The binder covers a surface of a betaproteobacterial catalase made up of an exposed β-strand and the helices flanking it. It is a 79-residue minibinder that pairs its own strand with the target's and brings two helices alongside.

Target sequence: MGIGAIQSSSTYAPQASAPARSATRSESTQAAQLQYSPEDQAKIDQLKTRDLKVRQHEQAHLAAAGSLATSGATYTYQRGPDGVNYAVGGEVNIDTSPGRTPEETIAKARQVQAAALAPADPSGQDRSVAASAGQMALQAQAEISAKQQQVQRGYDLSEKQSTIDILA

Starting binder sequence: SDAEEAVRELKERAQRVLERIEELMKEAGFPTVVILNFYFDEDSTVEDMQRFFLETLKDNPELLRMAERAIREEEEAQQ

Modelled complex:
Amino acid sequence: MGIGAIQSSSTYAPQASAPARSATRSESTQAAQLQYSPEDQAKIDQLKTRDLKVRQHEQAHLAAAGSLATSGATYTYQRGPDGVNYAVGGEVNIDTSPGRTPEETIAKARQVQAAALAPADPSGQDRSVAASAGQMALQAQAEISAKQQQVQRGYDLSEKQSTIDILA
Amino acid sequence: SDAEEAVRELKERAQRVLERIEELMKEAGFPTVVILNFYFDEDSTVEDMQRFFLETLKDNPELLRMAERAIREEEEAQQ
């Protein structure tokens, strides 16, 4: 009975009612009841579930970003009733600077796009990052195309001038 | 439910703050994109959301200023 999604839908930790259901969980529940109120144990379970989701989400970004990640994941914590710090949010920084060439920029943009969409349940921000990377790739392609057109125009003008010189 | 609606409104507010931070980063020419992920629950407050942005970005003074500005502008839009 997991909590579904990443940053958006887990807020109704139902509850935990998510609800623990394995032998391991049962043993933990019994021990926790001896040490923590039912309300405190429910909060601890909620925090543990959220911590896992936060970490899994950020690690998916990092794995796909590879060398474009400028740091590891950074987490923000909330201290539970048990005195343990649990991740409740995170941050990943990805290099989106233009490459040394437009071709390099296109390759980076495609990798940024893949990294943004890597988690199983991409957020609205993740999709926005992917869209921005797509725009970066389009701009770089336009630069390549414009450069090719300028070279062709120069060649055409040079050929005409040569024809004129023959007549002269 | 009321709790579900409150969380939805909080997510929408957080999204506006985030989008504004992204705009400010682009205007400043930041060479990286910052992907931020925060989980809201029924106990989460506007103050928790704001603290997440400030605490997460505190190590970069320019990003912290952008977060402070985005938070202020979003609060003013609520009036």
């Amino acid at each position: 009975m997991g909590i579904g999604a990443i940053q958006s839908s887990s807020t109704y930790a139902p509850q935990a009612s998510a609800p623990a259901r394995s032998a391991t969980r049962s043993e933990s529940t019994q021990a926790a009841q001896l040490q923590y109120s039912p309300e405190d144990q429910a909060k601890i379970d909620q925090l543990k579930t959220r911590d896992l989701k936060v970490r899994q989400h950020e690690q998916a970004h990092l794995a796909a970003a590879g060398s474009l990640a400028t740091s590891g994941a950074t987490y923000t914590y909330q201290r539970g009733p048990d005195g343990v710090n649990y991740a409740v949010g995170g941050e990943v920084n990805i290099d989106t600077s233009p490459g040394r060439t437009p071709e390099e920029t296109i390759a980076k943009a495609r990798q940024v796009q893949a990294a943004a969409l890597a988690p199983a349940d991409p957020s609205g921000q993740d999709r926005s990052v992917a869209a921005s990377a797509g725009q970066m790739a389009l701009q770089a392609q336009a630069e390549i195309s414009a450069k090719q057109q300028q070279v062709q125009r120069g060649y055409d003008l040079s050929e005409k001038q040569s024809t004129i010189d023959i007549l002269a | 439910s009321d709790a579900e609606e409150a969380v939805r409104e909080l997510k929408e507010r957080a999204q506006r703050v985030l989008e504004r931070i992204e705009e400010l980063m682009k205007e400043a020419g930041f060479p990286t994109v910052v992907i931020l992920n925060f989980y809201f629950d029924e106990d989460s407050t506007v103050e928790d959301m704001q603290r997440f942005f400030l605490e997460t970005l505190k190590d970069n003074p320019e990003l912290l200023r952008m977060a402070e500005r985005a938070i202020r502008e979003e609060e003013e839009a609520q009036q």

All structures and binding changes described here come from computational prediction, with no laboratory measurement. Each candidate in this ranked series carries one mutation on the incumbent, the best design so far.

## Candidate 1: F52T

F52, in the binder's second helix, rests against target T76 and G89. The binder carrying F52T is predicted to underperform the starting design, which stays the incumbent. The variant cannot be placed reliably on the target, but threonine is plausibly too small to cover the surface under the ring.

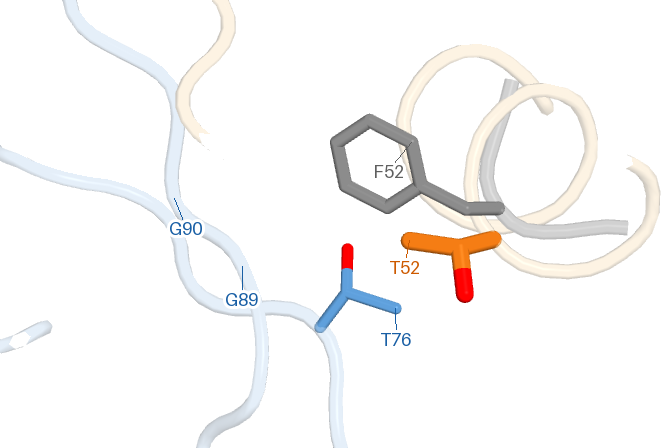
F52T near target T76, G89 and G90, with the old side chain in gray, the new one in orange and target residues in blue. In every panel, a dashed line is a polar contact in that particular model; some don't hold up in repeat predictions, and the text doesn't count them.

## Candidate 2: V34F

V34, in the binder's strand, lies against target E91 and hydrogen-bonds through its backbone to target Q125. According to the model, V34F likely diminishes binding, so valine stays. No dependable bound arrangement emerges, and crowding of the paired strands by the ring is only a possible explanation.

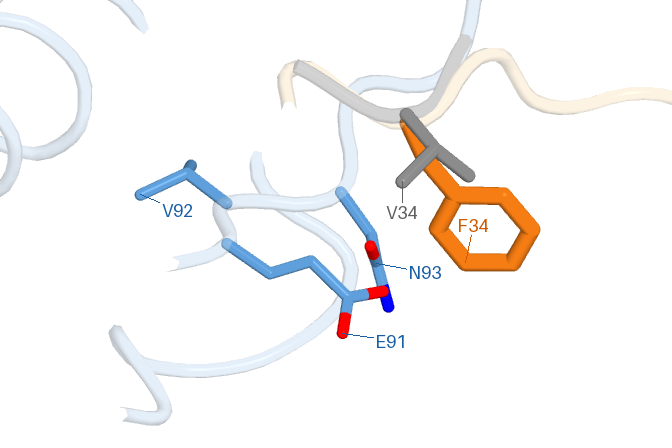
V34F beside target E91, V92 and N93.

## Candidate 3: Y39E

Farther along the strand, Y39 contacts target R50, K53 and V54, with backbone hydrogen bonds to R50 and V88. The predicted affinity of the Y39E variant comes out far ahead, making it the incumbent. E39 keeps these contacts and adds a salt bridge to K53, while binder E22 settles against target Q125. An acidic side chain probably suits this basic patch.

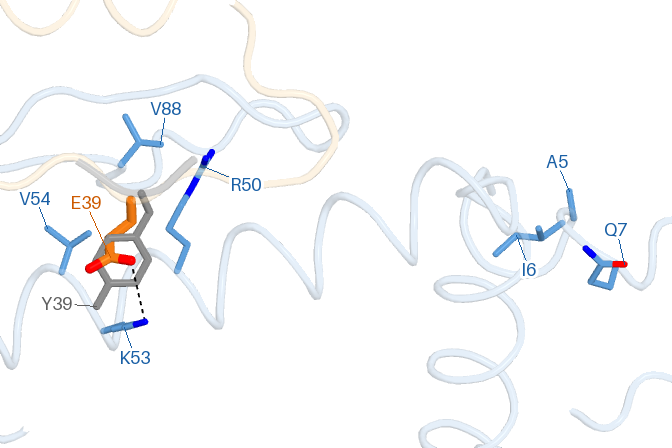
Y39E with target residues including R50, K53, V54 and V88.

## Candidate 4: F38N

Binder strand residue F38 leans on target V88. With F38N, the modelled binder appears to bind less tightly, and the mutation is dropped. N38 only grazes V88 and G89, and binder I35 loses contact with target I94. A small polar amide seems a poor substitute for a ring against valine.

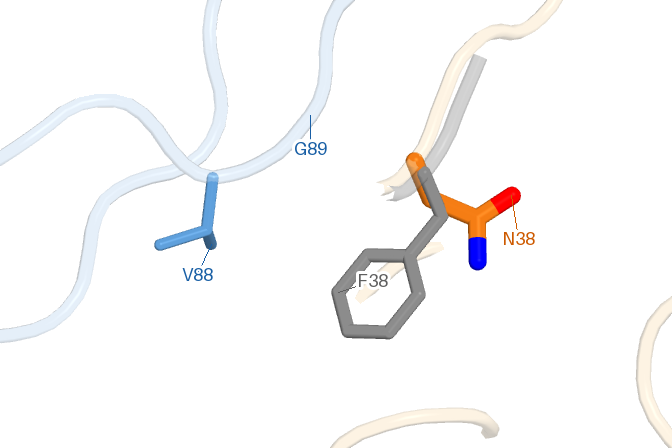
F38N beside target V88 and G89.

## Candidate 5: S44T

S44, in the loop after the binder's strand, makes marginal contact with target R50. The S44T binder is predicted to underperform the incumbent and is set aside. T44 has no persistent target contact, and the interface does not explain the decline.

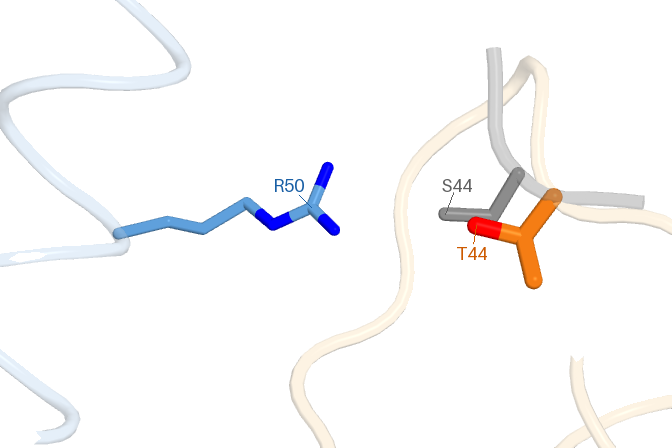
S44T near target R50.

## Candidate 6: L36N

L36, midway along the binder's strand, touches target E91 and makes a backbone hydrogen bond to target Q125. The model indicates that L36N likely diminishes binding sharply, so leucine remains. The variant's placement is uncertain. Asparagine is polar and favors strands less than leucine does, which may unsettle this segment.

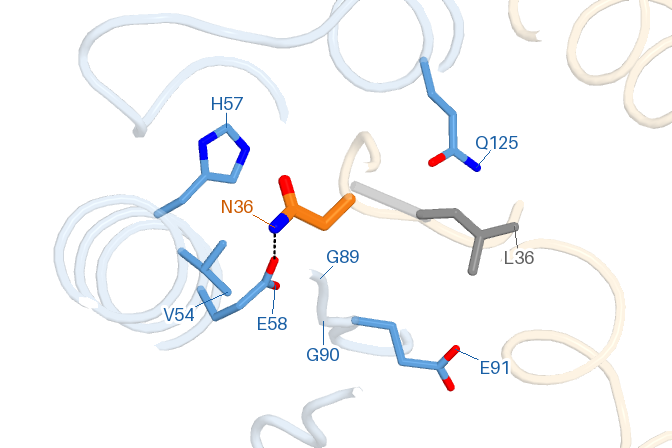
L36N among target residues including H57, E58, E91 and Q125.

## Candidate 7: I35N

Binder I35 nestles against target H61 and I94 while pairing its backbone with V92. The computed affinity of the I35N variant falls far behind, leaving the incumbent unchanged. N35 keeps the pairing, hydrogen-bonds to target H61 and D126, and contacts H61 and Q125, while binder Q15 reaches target G124. The new polar bonds apparently cannot repay the loss of hydrophobic packing against I94.

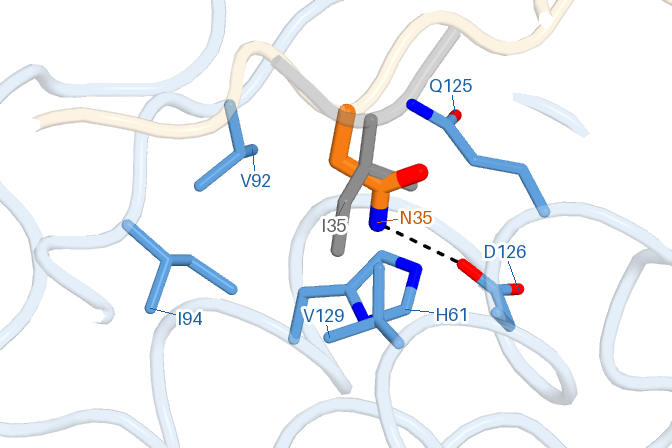
I35N among target H61, V92, I94, Q125, D126 and V129.

## Candidate 8: D41T

Binder loop residue D41 forms salt bridges with target K43 and R50 and lies against Q46 and R50. With D41T, the binder is expected to bind about as tightly, and the incumbent stands. T41 retains the packing without the salt bridges, suggesting that charge here brings little net benefit.

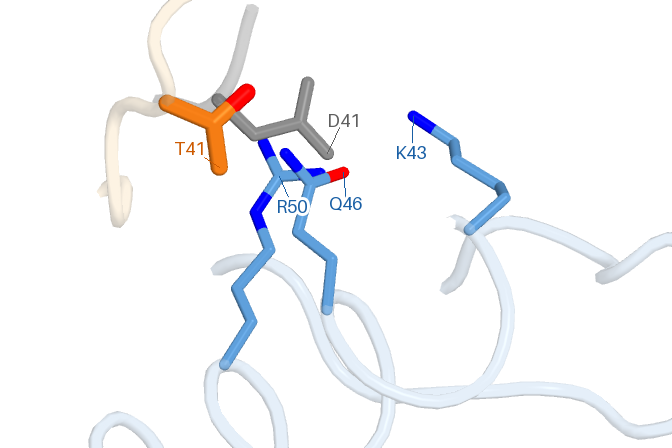
D41T with target K43, Q46 and R50.

## Candidate 9: D43L

D43, in the same loop, forms a salt bridge with target K43. The binder carrying D43L underperforms the incumbent in predicted binding, so aspartate is kept. L43 still touches K43 but cannot complement its charge, which probably matters more here than at binder position 41.

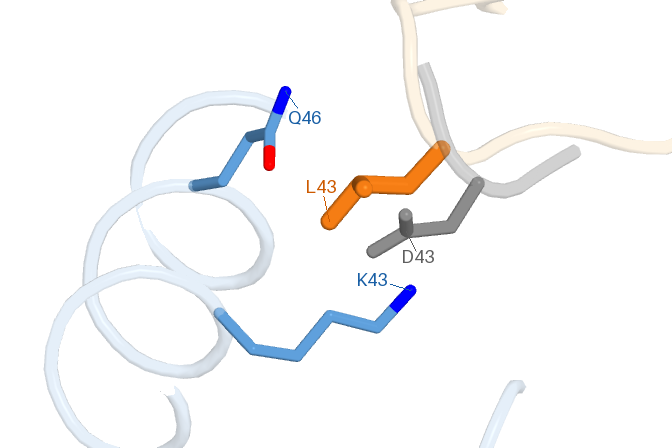
D43L near target K43 and Q46.

## Candidate 10: L18A

L18, in the binder's first helix, sits against target Q125. By the model's estimate, L18A likely enhances binding greatly, and it joins Y39E in the incumbent. A18 still touches Q125. Binder E22 loses its contacts with Q125, while binder K26 gains a hydrogen bond to target S132. The smaller side chain may let the helix seat more favorably.

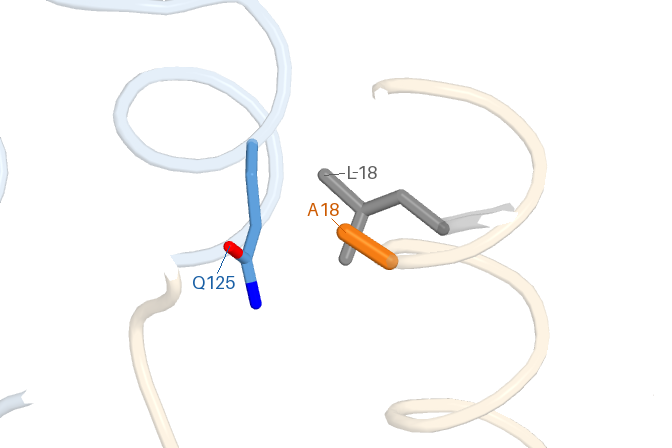
L18A beside target Q125.

## Candidate 11: V33P

Binder strand residue V33 pairs its backbone with target I94 and contacts T96 and V129. Set against the incumbent, the predicted affinity of V33P comes out far behind, and valine is retained. P33 keeps only the T96 contact. The backbone pairing of binder P31 with target T96 and S97 also disappears, as does the bond from binder K26 to target S132. Proline lacks an amide hydrogen and probably unzips this end of the strand pair.

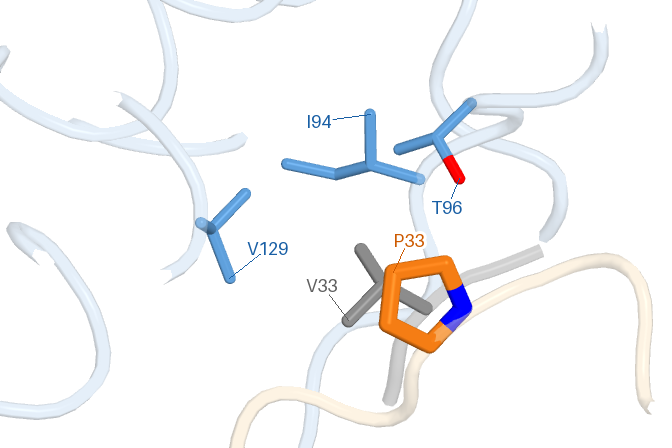
V33P with target I94, T96 and V129.

## Candidate 12: Q15D

Q15, in the binder's first helix, touches target G124. With Q15D, the modelled binder appears to bind more tightly and becomes the incumbent. D15 preserves the contact and adds a hydrogen bond to the G124 backbone. G124 begins a target helix, where free backbone amides are likely to welcome a carboxylate.

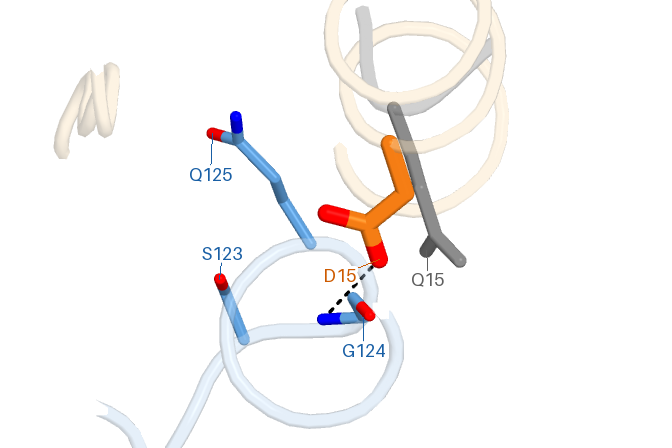
Q15D near target S123, G124 and Q125.

## Candidate 13: A18R

Binder A18 lies against target Q125. The A18R binder is predicted to underperform the incumbent by a wide margin, so alanine stays. R18 still contacts Q125, but binder D15 loses its hold on target G124 and binder E19 leaves Q125. Gains elsewhere, including a hydrogen bond from binder T56 to target T76, do not compensate. Together with the leucine result, this suggests little room for bulk here.

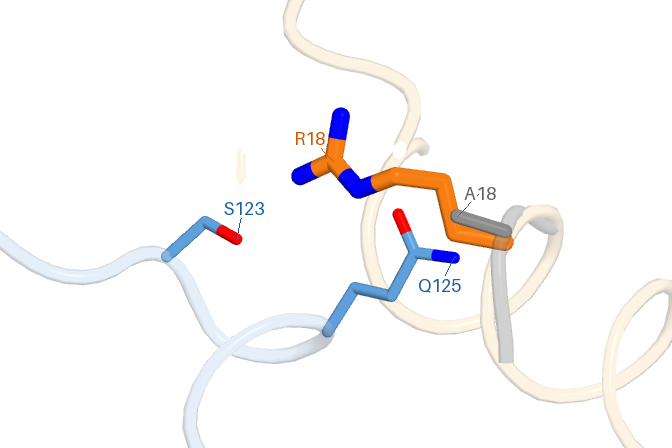
A18R beside target S123 and Q125.

## Candidate 14: E39W

In the incumbent, E39 contacts target K53 and V54, with backbone hydrogen bonds to R50 and V88. The model suggests that E39W has little effect on binding, and glutamate is kept. W39 preserves the backbone bonds and spreads over target R50, V54, H57 and G89, while binder N37 trades its hydrogen bond to target E58 for one to S123. Broader packing may substitute for charge, so tyrosine's earlier disadvantage is unlikely to reflect size alone.

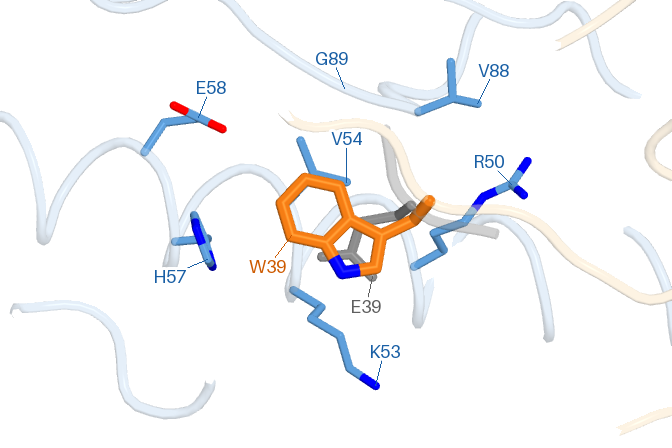
E39W among target residues including R50, K53, V54, H57 and G89.

## Candidate 15: E22T

E22, in the binder's first helix, now hydrogen-bonds to target S128. The computed affinity of the E22T variant comes out about even, and the incumbent holds. T22 bonds to target Q125 instead, and binder N37 loses its bond to target E58. Either polar side chain seems able to find a partner on this target helix.

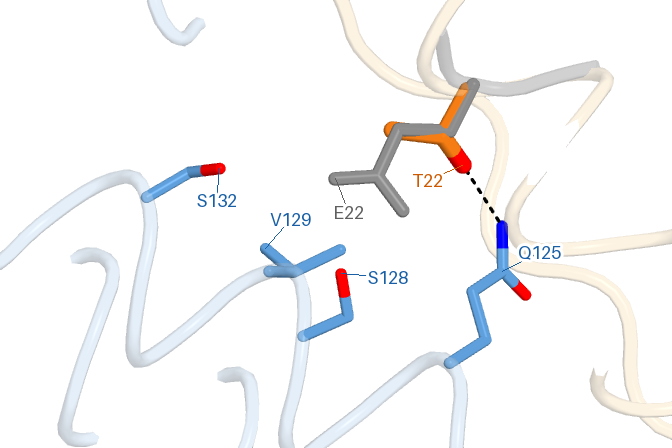
E22T with target Q125, S128, V129 and S132.

## Candidate 16: P31G

P31, just before the binder's strand, makes backbone hydrogen bonds to target T96 and S97. With P31G, the binder is predicted to bind about as tightly, and proline remains. G31 makes the same bonds, which apparently do not depend on the proline ring.

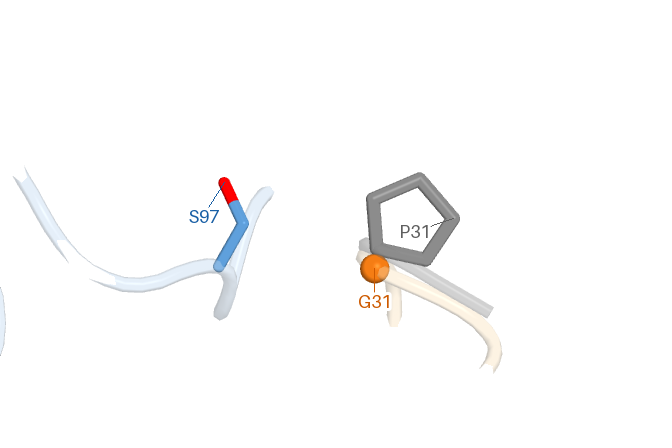
P31G near target S97.

## Candidate 17: F52Y

Binder F52 now covers target T76, G89 and G90. The binder carrying F52Y roughly matches the incumbent in predicted binding and does not replace it. Y52 instead contacts target V88 and hydrogen-bonds to R50 and Q78, while binder F38 shifts from V88 to G89. Given the threonine result, a large ring probably matters more than a hydroxyl.

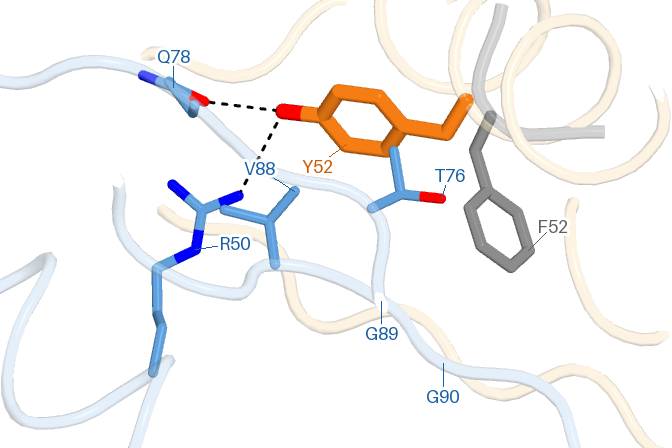
F52Y among target R50, T76, Q78, V88, G89 and G90.

## Final design and target preferences

The best design is Q15D+L18A+Y39E, which has a confidently modelled interface and is predicted to bind far better than the start.

Final binder sequence: SDAEEAVRELKERADRVAERIEELMKEAGFPTVVILNFEFDEDSTVEDMQRFFLETLKDNPELLRMAERAIREEEEAQQ

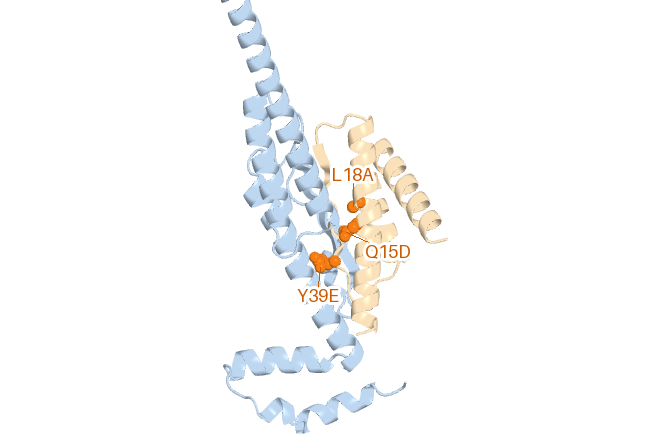
The final complex, with the target in pale blue, the binder in pale orange and the side chains of Q15D+L18A+Y39E as orange spheres.

The predictions favor a binder whose backbone pairs with the target from V88 to S97, with hydrophobic side chains at binder positions 33 to 36 and 38. They disfavor proline at 33, phenylalanine at 34 and asparagine at 35, 36 or 38, even where it adds hydrogen bonds. Facing the target's basic helix, glutamate or tryptophan serves at binder position 39 and aspartate is preferred to leucine at 43. Serine is preferred to threonine at 44 for reasons that remain unclear.

Binder positions 22, 31 and 41 tolerate the replacements tried. On the binder's helices, the predictions favor an aromatic ring at 52, aspartate at 15 to meet the backbone of target G124, and a small side chain at 18, where bulk against target Q125 is best avoided.